# Designing a minibinder for an AMMECR1 domain-containing protein

The target is an AMMECR1 domain-containing protein from Gammaproteobacteria, possibly just one domain of it. The site spans several helices, neighboring strands and loops, and mixes nonpolar side chains with charged ones.

Target sequence: MRHGLTIGESFDPDKSNIDPQLLAPGACFVTLTIGGQLRGCIGTLEPRESLLDAVAYYSYQAAFCDPRFSPLSREEFDSICIEISVLSPMESFEVSDEGELLQKLRPGIDGLWMESGTHRATFLPQVWDKLPDPARFVEQLKLKAGLTKDYWSDQIRWHRYHVFSMEEQQPPKASFI

Starting binder, 63 residues in three helices: MRYRDYFFAKFNISSTSLEQFIKAIARLFKKPGPGFTPEDIEEYARRKYFLLVRILLKRQKEN

Backbone model:
């Protein structure tokens, strides 16, 4: 009996679908913490390399190449917790005016990208924690893009995306999953 | 049986991509800080790979 493999859960035969997702272009962030404090966070918004290769690259970058921190020491390695965040593809977000934009935004859920000429900016979904009001969120995004907070043009290109994240609860002690 | 073998069997996921991931990280770690062993690099790789697989399974379930 295969019950070590079927612990009361149903498997979907399409589980092998994970391998194609690993090999498709993907955007991610890798975050390291020690004692709940940021220790490194590097990633990209642009899906260029396979997701697998992107996670490998940014795993190294977060540990050793984040300019805010020294390279991770072996002593620190035993204390890190890892979080990985995978970005969904950006989706065009068509609105006829700012009122419609504010109505369609989903606080706590949407990452928002804007572009107007050479002015570009994005906020990851976690920014909602500090800016829960959609009007303030959009005003601050405009300022980040180098625009005024009351700026509006029908030529603005809006995109939204989601982030799927998983993090370790505590540093492991050489256990495997 | 190692826990990783149980994990792959439970989720019917090929181990080939895990080996590719370990190799990619190991190539980058050719010049890591002192004191890191090949076993440390492999542990780091496996922790990330299993988080990544969990993310993709969660995303697939929610779509």
């Amino acid at each position: 009996m295969r019950h070590g493999l079927t612990i009361g859960e149903s498997f979907d035969p399409d589980k092998s679908n994970i391998d194609p997702q690993l090999l498709a272009p993907g955007a991610c962030f890798v975050t390291l913490t020690i004692g709940g404090q940021l220790r490194g966070c590097i990633g990209t918004l642009e899906p260029r390399e396979s997701l697998l290769d992107a996670v490998a690259y940014y795993s190294y970058q977060a540990a050793f190449c984040d300019p805010r921190f020294s390279p991770l020491s072996r002593e620190e390695f035993d204390s890190i917790c890892i979080e990985i965040s995978v970005l969904s593809p950006m989706e065009s977000f068509e609105v006829s005016d700012e009122g419609e934009l504010l109505q369609k935004l989903r606080p706590g859920i949407d990452g928002l990208w804007m572009e107007s000429g050479t002015h570009r900016a994005t906020f990851l979904p976690q920014v909602w924690d500090k800016l829960p009001d959609p009007a303030r969120f959009v005003e601050q995004l405009k300022l980040k893009a180098g625009l005024t907070k009351d700026y509006w043009s029908d030529q603005i290109r809006w995109h939204r995306y989601h982030v799927f994240s998983m993090e370790e609860q505590q540093p492991p002690k050489a256990s495997f999953i | 049986m190692r826990y990783r073998d149980y994990f792959f069997a439970k989720f019917n996921i090929s181990s080939t991509s895990l080996e590719q991931f370990i190799k990619a990280i190991a190539r980058l770690f050719k010049k890591p800080g002192p004191g890191f062993t090949p076993e440390d690099i492999e542990e780091y790789a496996r922790r990330k790979y299993f988080l990544l697989v969990r993310i993709l399974l969660k995303r697939q379930k929610e779509n």

All structures and binding effects described here come from prediction, with nothing measured. Each round makes two mutations in the best design so far and is compared with it.

## Helix 3 and its surroundings

Round 1 puts asparagine in place of the binder's Asp40 and arginine in place of Glu62. Asp40 forms a salt bridge with target Arg74 and rests against target Phe77, while Glu62 only grazes target Phe164. The variant is predicted to underperform the starting design by far, and no reliable bound structure emerges. Asparagine keeps aspartate's shape but lacks its charge, so the salt bridge is a likely casualty, though Arg62 may also contribute.

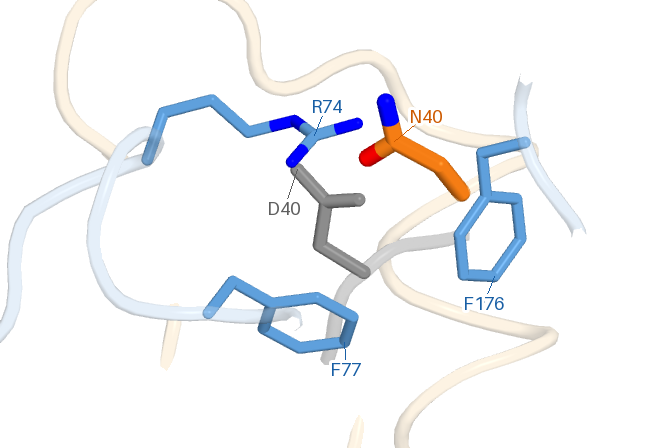
Asparagine in place of Asp40 near target Arg74 and Phe77, with the old side chain gray, the new one orange and target residues blue. Only one of the repeated predictions is pictured each time, with dashes for its possible hydrogen bonds; a bond that most other predictions lack is treated as absent in the text.

Round 2 tries glutamate in place of Ser17, which hydrogen-bonds to target Asp19, and isoleucine in place of the binder's Leu51, which lies against target Ile82, Ile84 and Met166 through Glu168. Modelled in complex, the variant seems about as good a binder. The pose shifts, with Glu17 reaching target Ile18, Leu22 and the Asp19 backbone. Ile51 keeps all its partners but Glu167, probably because it offers similar nonpolar bulk.

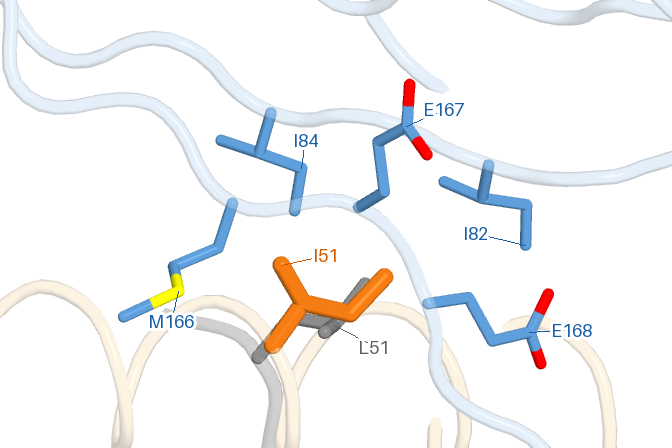
Isoleucine in place of Leu51, with target Ile82, Ile84 and Met166.

Round 3 puts tryptophan in place of both Phe50 and Leu52 of the binder. Phe50 has no lasting contact, whereas Leu52 sits against target Leu22, Leu51 and Val55. Swapping these in is expected to leave a much weaker binder, and the model cannot place it with confidence. The double ring at 52 may be too large for that nonpolar patch, although Trp50 cannot be ruled out.

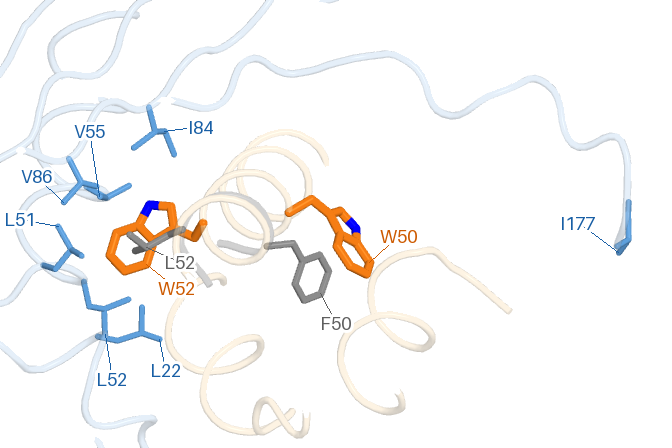
Tryptophan in place of Leu52 and Phe50, with target Leu22, Leu51 and Val55.

Round 4 brings tyrosine in place of both Lys10, which brushes target Ile7, and Asp40, the partner of target Arg74 and Phe77. Next to the starting design, this variant is predicted to bind worse. Tyr10 makes no steady contact. Tyr40 touches and hydrogen-bonds to Arg74 but loses Phe77. Two neutral replacements at 40 have now accompanied a decline, suggesting that the negative charge matters.

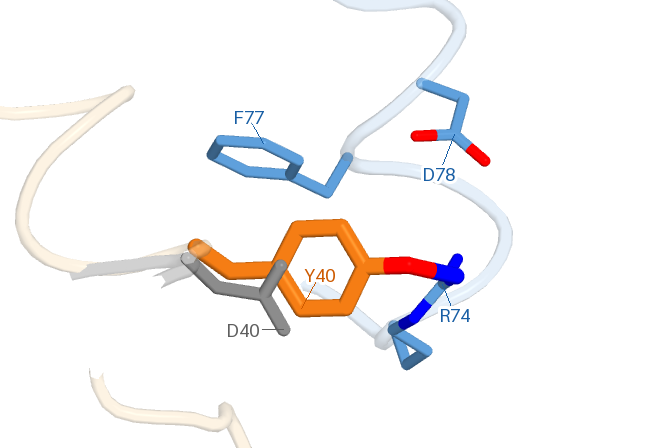
Tyrosine in place of Asp40, with target Arg74, Phe77 and Asp78.

## Helices 2 and 3 along the target's helices and strands

Round 5 uses glutamine in place of both Ala24, which skims target Asp53 and Ala56, and Arg54, which leans on target Met166. Predicted binding stays essentially unchanged. Gln24 settles against Ala56 and Gln54 keeps Met166, a contact that apparently needs no positive charge.

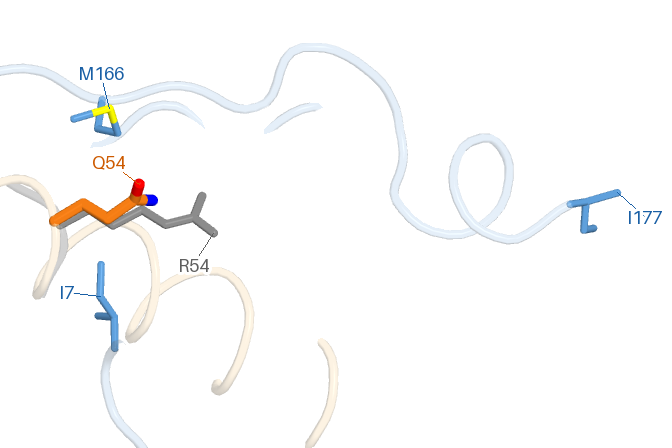
Glutamine in place of Arg54, with target Met166.

Round 6 sets arginine in place of Leu28, which covers target Ala56, Tyr57 and Tyr60, and glutamine in place of Leu57, which meets target Ile18. Computed affinity is left about where it was. Gln57 only brushes Ile18 and its neighbors. Arg28 gives up Ala56 but keeps both tyrosines, plausibly because its long chain and flat, positive tip suit aromatic rings.

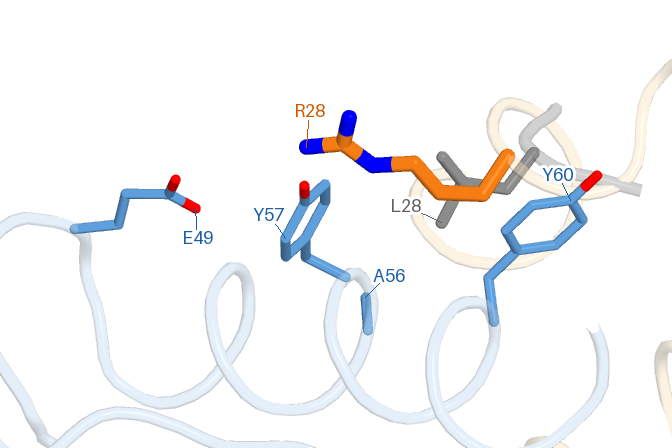
Arginine in place of Leu28, with target Ala56, Tyr57 and Tyr60.

Round 7 has glutamine in place of Arg4, which makes no steady contact, and alanine in place of the binder's Leu51, which spans target Ile82, Ile84 and Met166 through Glu168. The variant underperforms the starting design in the prediction. Gln4 stays off the target, Ala51 reaches only Ile84, and binder Asp40 loses target Phe77. Since isoleucine was tolerated at 51, a lone methyl group probably covers too little of the strands.

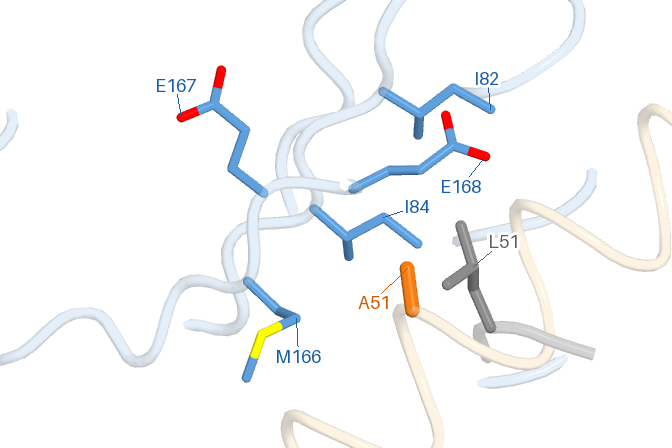
Alanine in place of Leu51, with target Ile82, Ile84 and Met166.

Round 8 places threonine in place of Tyr3, which touches target Phe176, and valine in place of Arg47. That arginine hydrogen-bonds to the backbone of target Ile80, contacts Ile82 and Pro172, and forms a salt bridge with Glu168. As modelled, the variant seems a far weaker binder, with no trustworthy pose. Valine can supply neither polar interaction, which is a plausible cause, but an aromatic contact disappears at position 3 too.

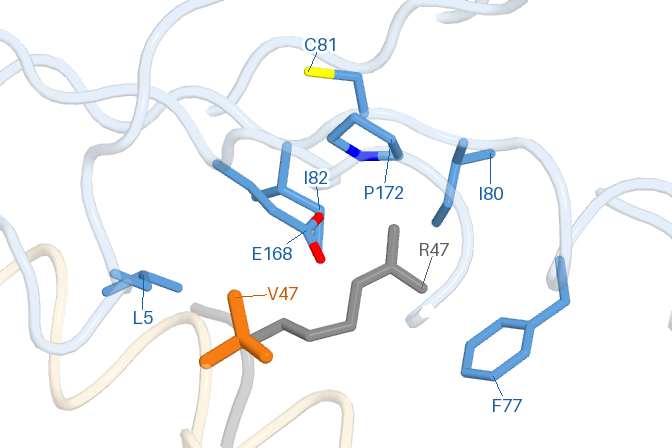
Valine in place of Arg47, with target Ile80, Ile82 and Glu168.

## The binder's loop and the face of helix 3

Round 9 tests glutamine in place of Pro34, a loop residue that just reaches target Arg74, and histidine in place of Leu56, which nestles among target Ile18, Gln21, Leu22 and Leu51. These swaps are expected to leave a much weaker binder, and no dependable complex results. A polar ring may fit poorly in the largely nonpolar surroundings of position 56, though the loop mutation could share responsibility.

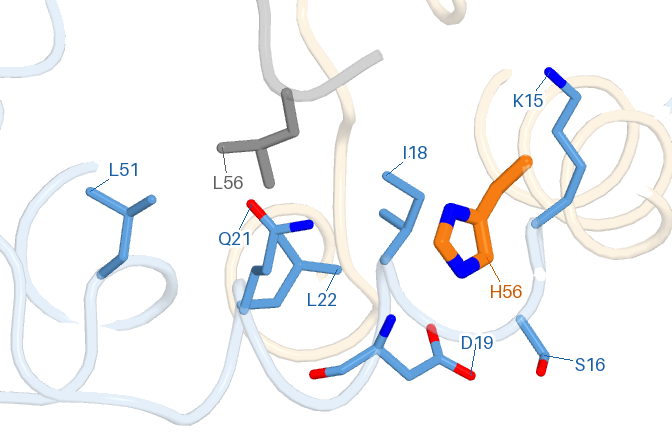
Histidine in place of Leu56, with the variant laid onto the earlier design's pose beside target Ile18, Gln21, Leu22 and Leu51.

Round 10 introduces glutamate in place of Thr16, which has no regular contact, and tyrosine in place of Pro34, at the fringe of target Arg74. Next to the starting design, the variant is predicted to bind better, and it becomes the best design so far. Tyr34 lies against target Phe64, binder Gln20 picks up target Leu52, and Glu16 makes no steady contact. The new aromatic pairing, which glutamine could not offer, is the likeliest explanation, but neither mutation is tested alone.

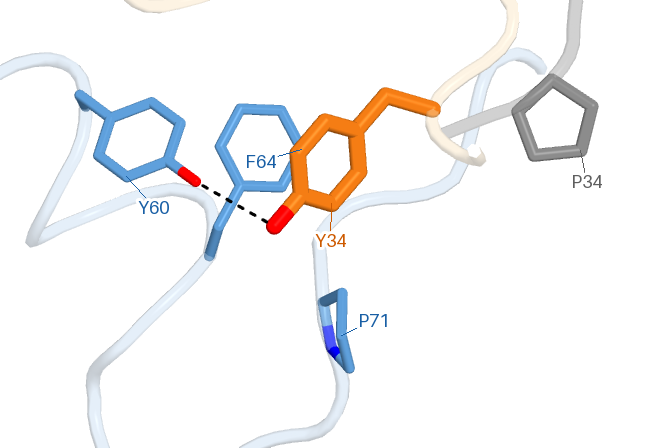
Tyrosine in place of Pro34, with target Tyr60, Phe64 and Pro71.

Round 11 puts phenylalanine in place of Tyr44 and valine in place of Lys48. Tyr44 contacts target Ser59, Phe77, Ile80 and Ile82 and hydrogen-bonds to the Ser59 backbone, while Lys48 lies on target Ser59, Ile82 and Ile84. Binding probably improves, according to the model, and both mutations join the best design so far. The new side chains keep the same neighbors, although the hydrogen bond goes and binder Arg47 loses target Pro172. Burying a hydroxyl or a charge costs favorable interactions with water, so either removal could help on this mostly nonpolar surface.

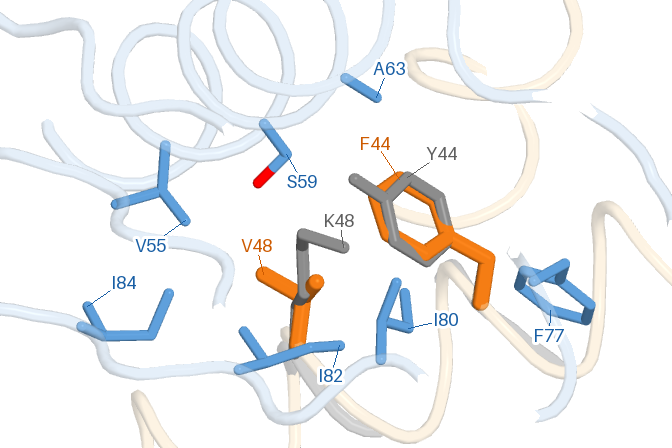
Phenylalanine in place of Tyr44 and valine in place of Lys48, with target Ser59, Phe77, Ile80, Ile82 and Ile84.

## Helix 2 and the edges of the interface

Round 12 tries glutamate in place of Leu28, now resting on target Tyr57 and Tyr60, and aspartate in place of Pro38, which has no steady contact. The pair weakens predicted affinity. Glu28 keeps only Tyr60, and Asp38 stays off the target. Binder Lys31 gains target Tyr60, while binder Phe36 loses target Ser73. A negative carboxylate may suit the tyrosine rings less well than leucine or arginine does.

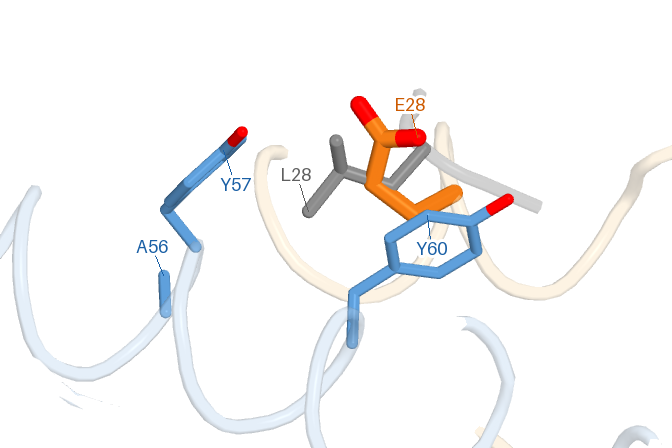
Glutamate in place of Leu28, with target Ala56, Tyr57 and Tyr60.

Round 13 pairs lysine in place of Ser15 with aspartate in place of Pro38 again. Neither original residue holds a contact. In the prediction, the variant performs like the best design so far. The new residues also stay free, though binder Phe36 gains target Leu72. Asp38 seems harmless here, pointing toward Glu28 as the cause of the previous decline.

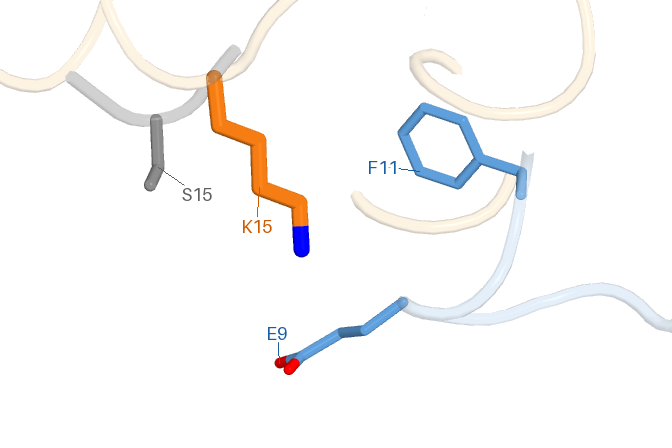
Lysine in place of Ser15, with target Glu9 and Phe11.

Round 14 uses glycine in place of Asn12, which grazes target Lys15, and tyrosine in place of Phe36, which sits among target Phe64, Ser73, Arg74 and Phe77. The modelled variant seems no different as a binder. Gly12 has no steady contact. Tyr36 keeps Phe64, Arg74 and Phe77 and hydrogen-bonds to the backbones of target Leu72 and Ser73. Those bonds may merely replace ones to water.

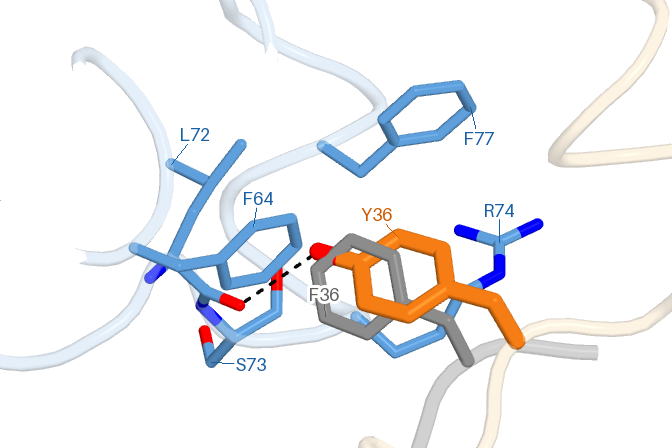
Tyrosine in place of Phe36, with target Phe64, Leu72, Ser73, Arg74 and Phe77.

Round 15 repeats glycine in place of Asn12, near target Lys15, and adds methionine in place of Arg59, which hydrogen-bonds to target Gln21 and touches Phe164. Swapping these in is expected to leave an equally good binder. Gly12 skims target Ser16 and Asn17, and Met59 meets target Val86 and Phe164. Binder Val53 gains target Ile18, and binder Gln60 bonds to the Asn17 backbone. These additions may offset the lost hydrogen bond.

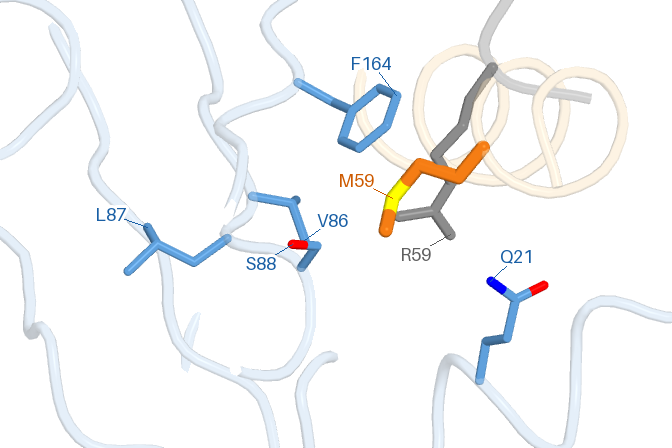
Methionine in place of Arg59, with target Gln21, Val86 and Phe164.

Round 16 sets leucine in place of Phe36, among target Phe64, Ser73, Arg74 and Phe77, and valine in place of the binder's Leu52, against target Leu22, Leu51 and Val55. Next to the best design so far, the variant is predicted to bind about equally well. Leu36 retains Arg74 and Phe77, Val52 trades Leu22 for target Ile84, and a few contacts elsewhere come and go. Both positions appear to accept a smaller nonpolar side chain.

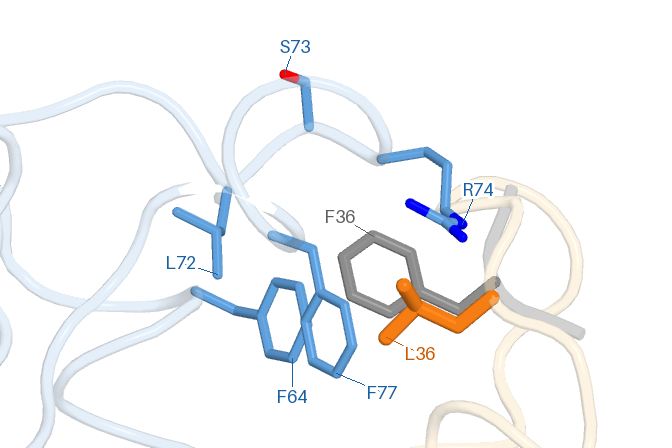
Leucine in place of Phe36, with target Phe64, Arg74 and Phe77.

## The whole interface

The best design overall comes from round 11 and carries Glu16, Tyr34, Phe44 and Val48. It is predicted to bind far better than the starting design, with a confidently modelled interface.

Final sequence: MRYRDYFFAKFNISSESLEQFIKAIARLFKKPGYGFTPEDIEEFARRVYFLLVRILLKRQKEN

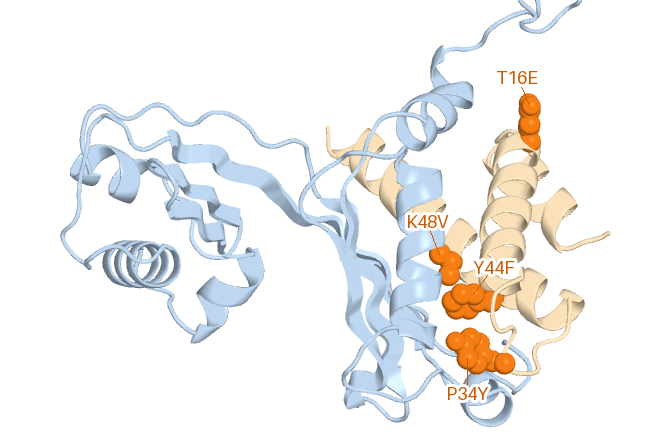
The final complex, with the target pale blue, the binder pale orange and the side chains that differ from the start as orange spheres.

The predictions favor a nonpolar face on helix 3. Binder Phe44, Val48 and leucine or isoleucine at 51 cover the surface around target Ile82 and Ile84, while leucine or valine at 52 and leucine at 56 meet the patch around target Leu51. Binder Phe21, Ile25, Phe29 and Ile55 add nonpolar contacts but remain untested.

They also favor two salt bridges, binder Asp40 to target Arg74 and binder Arg47 to target Glu168, along with tyrosine at 34 against target Phe64. Binder position 36 accepts phenylalanine, tyrosine or leucine, position 28 takes leucine or arginine, and positions 54, 57 and 59 tolerate substitution.

Because the mutations come in pairs, each caution is an inference. The predictions argue against neutral residues at binder position 40, valine at 47, alanine at 51, tryptophan at 52, histidine at 56 and glutamate at 28.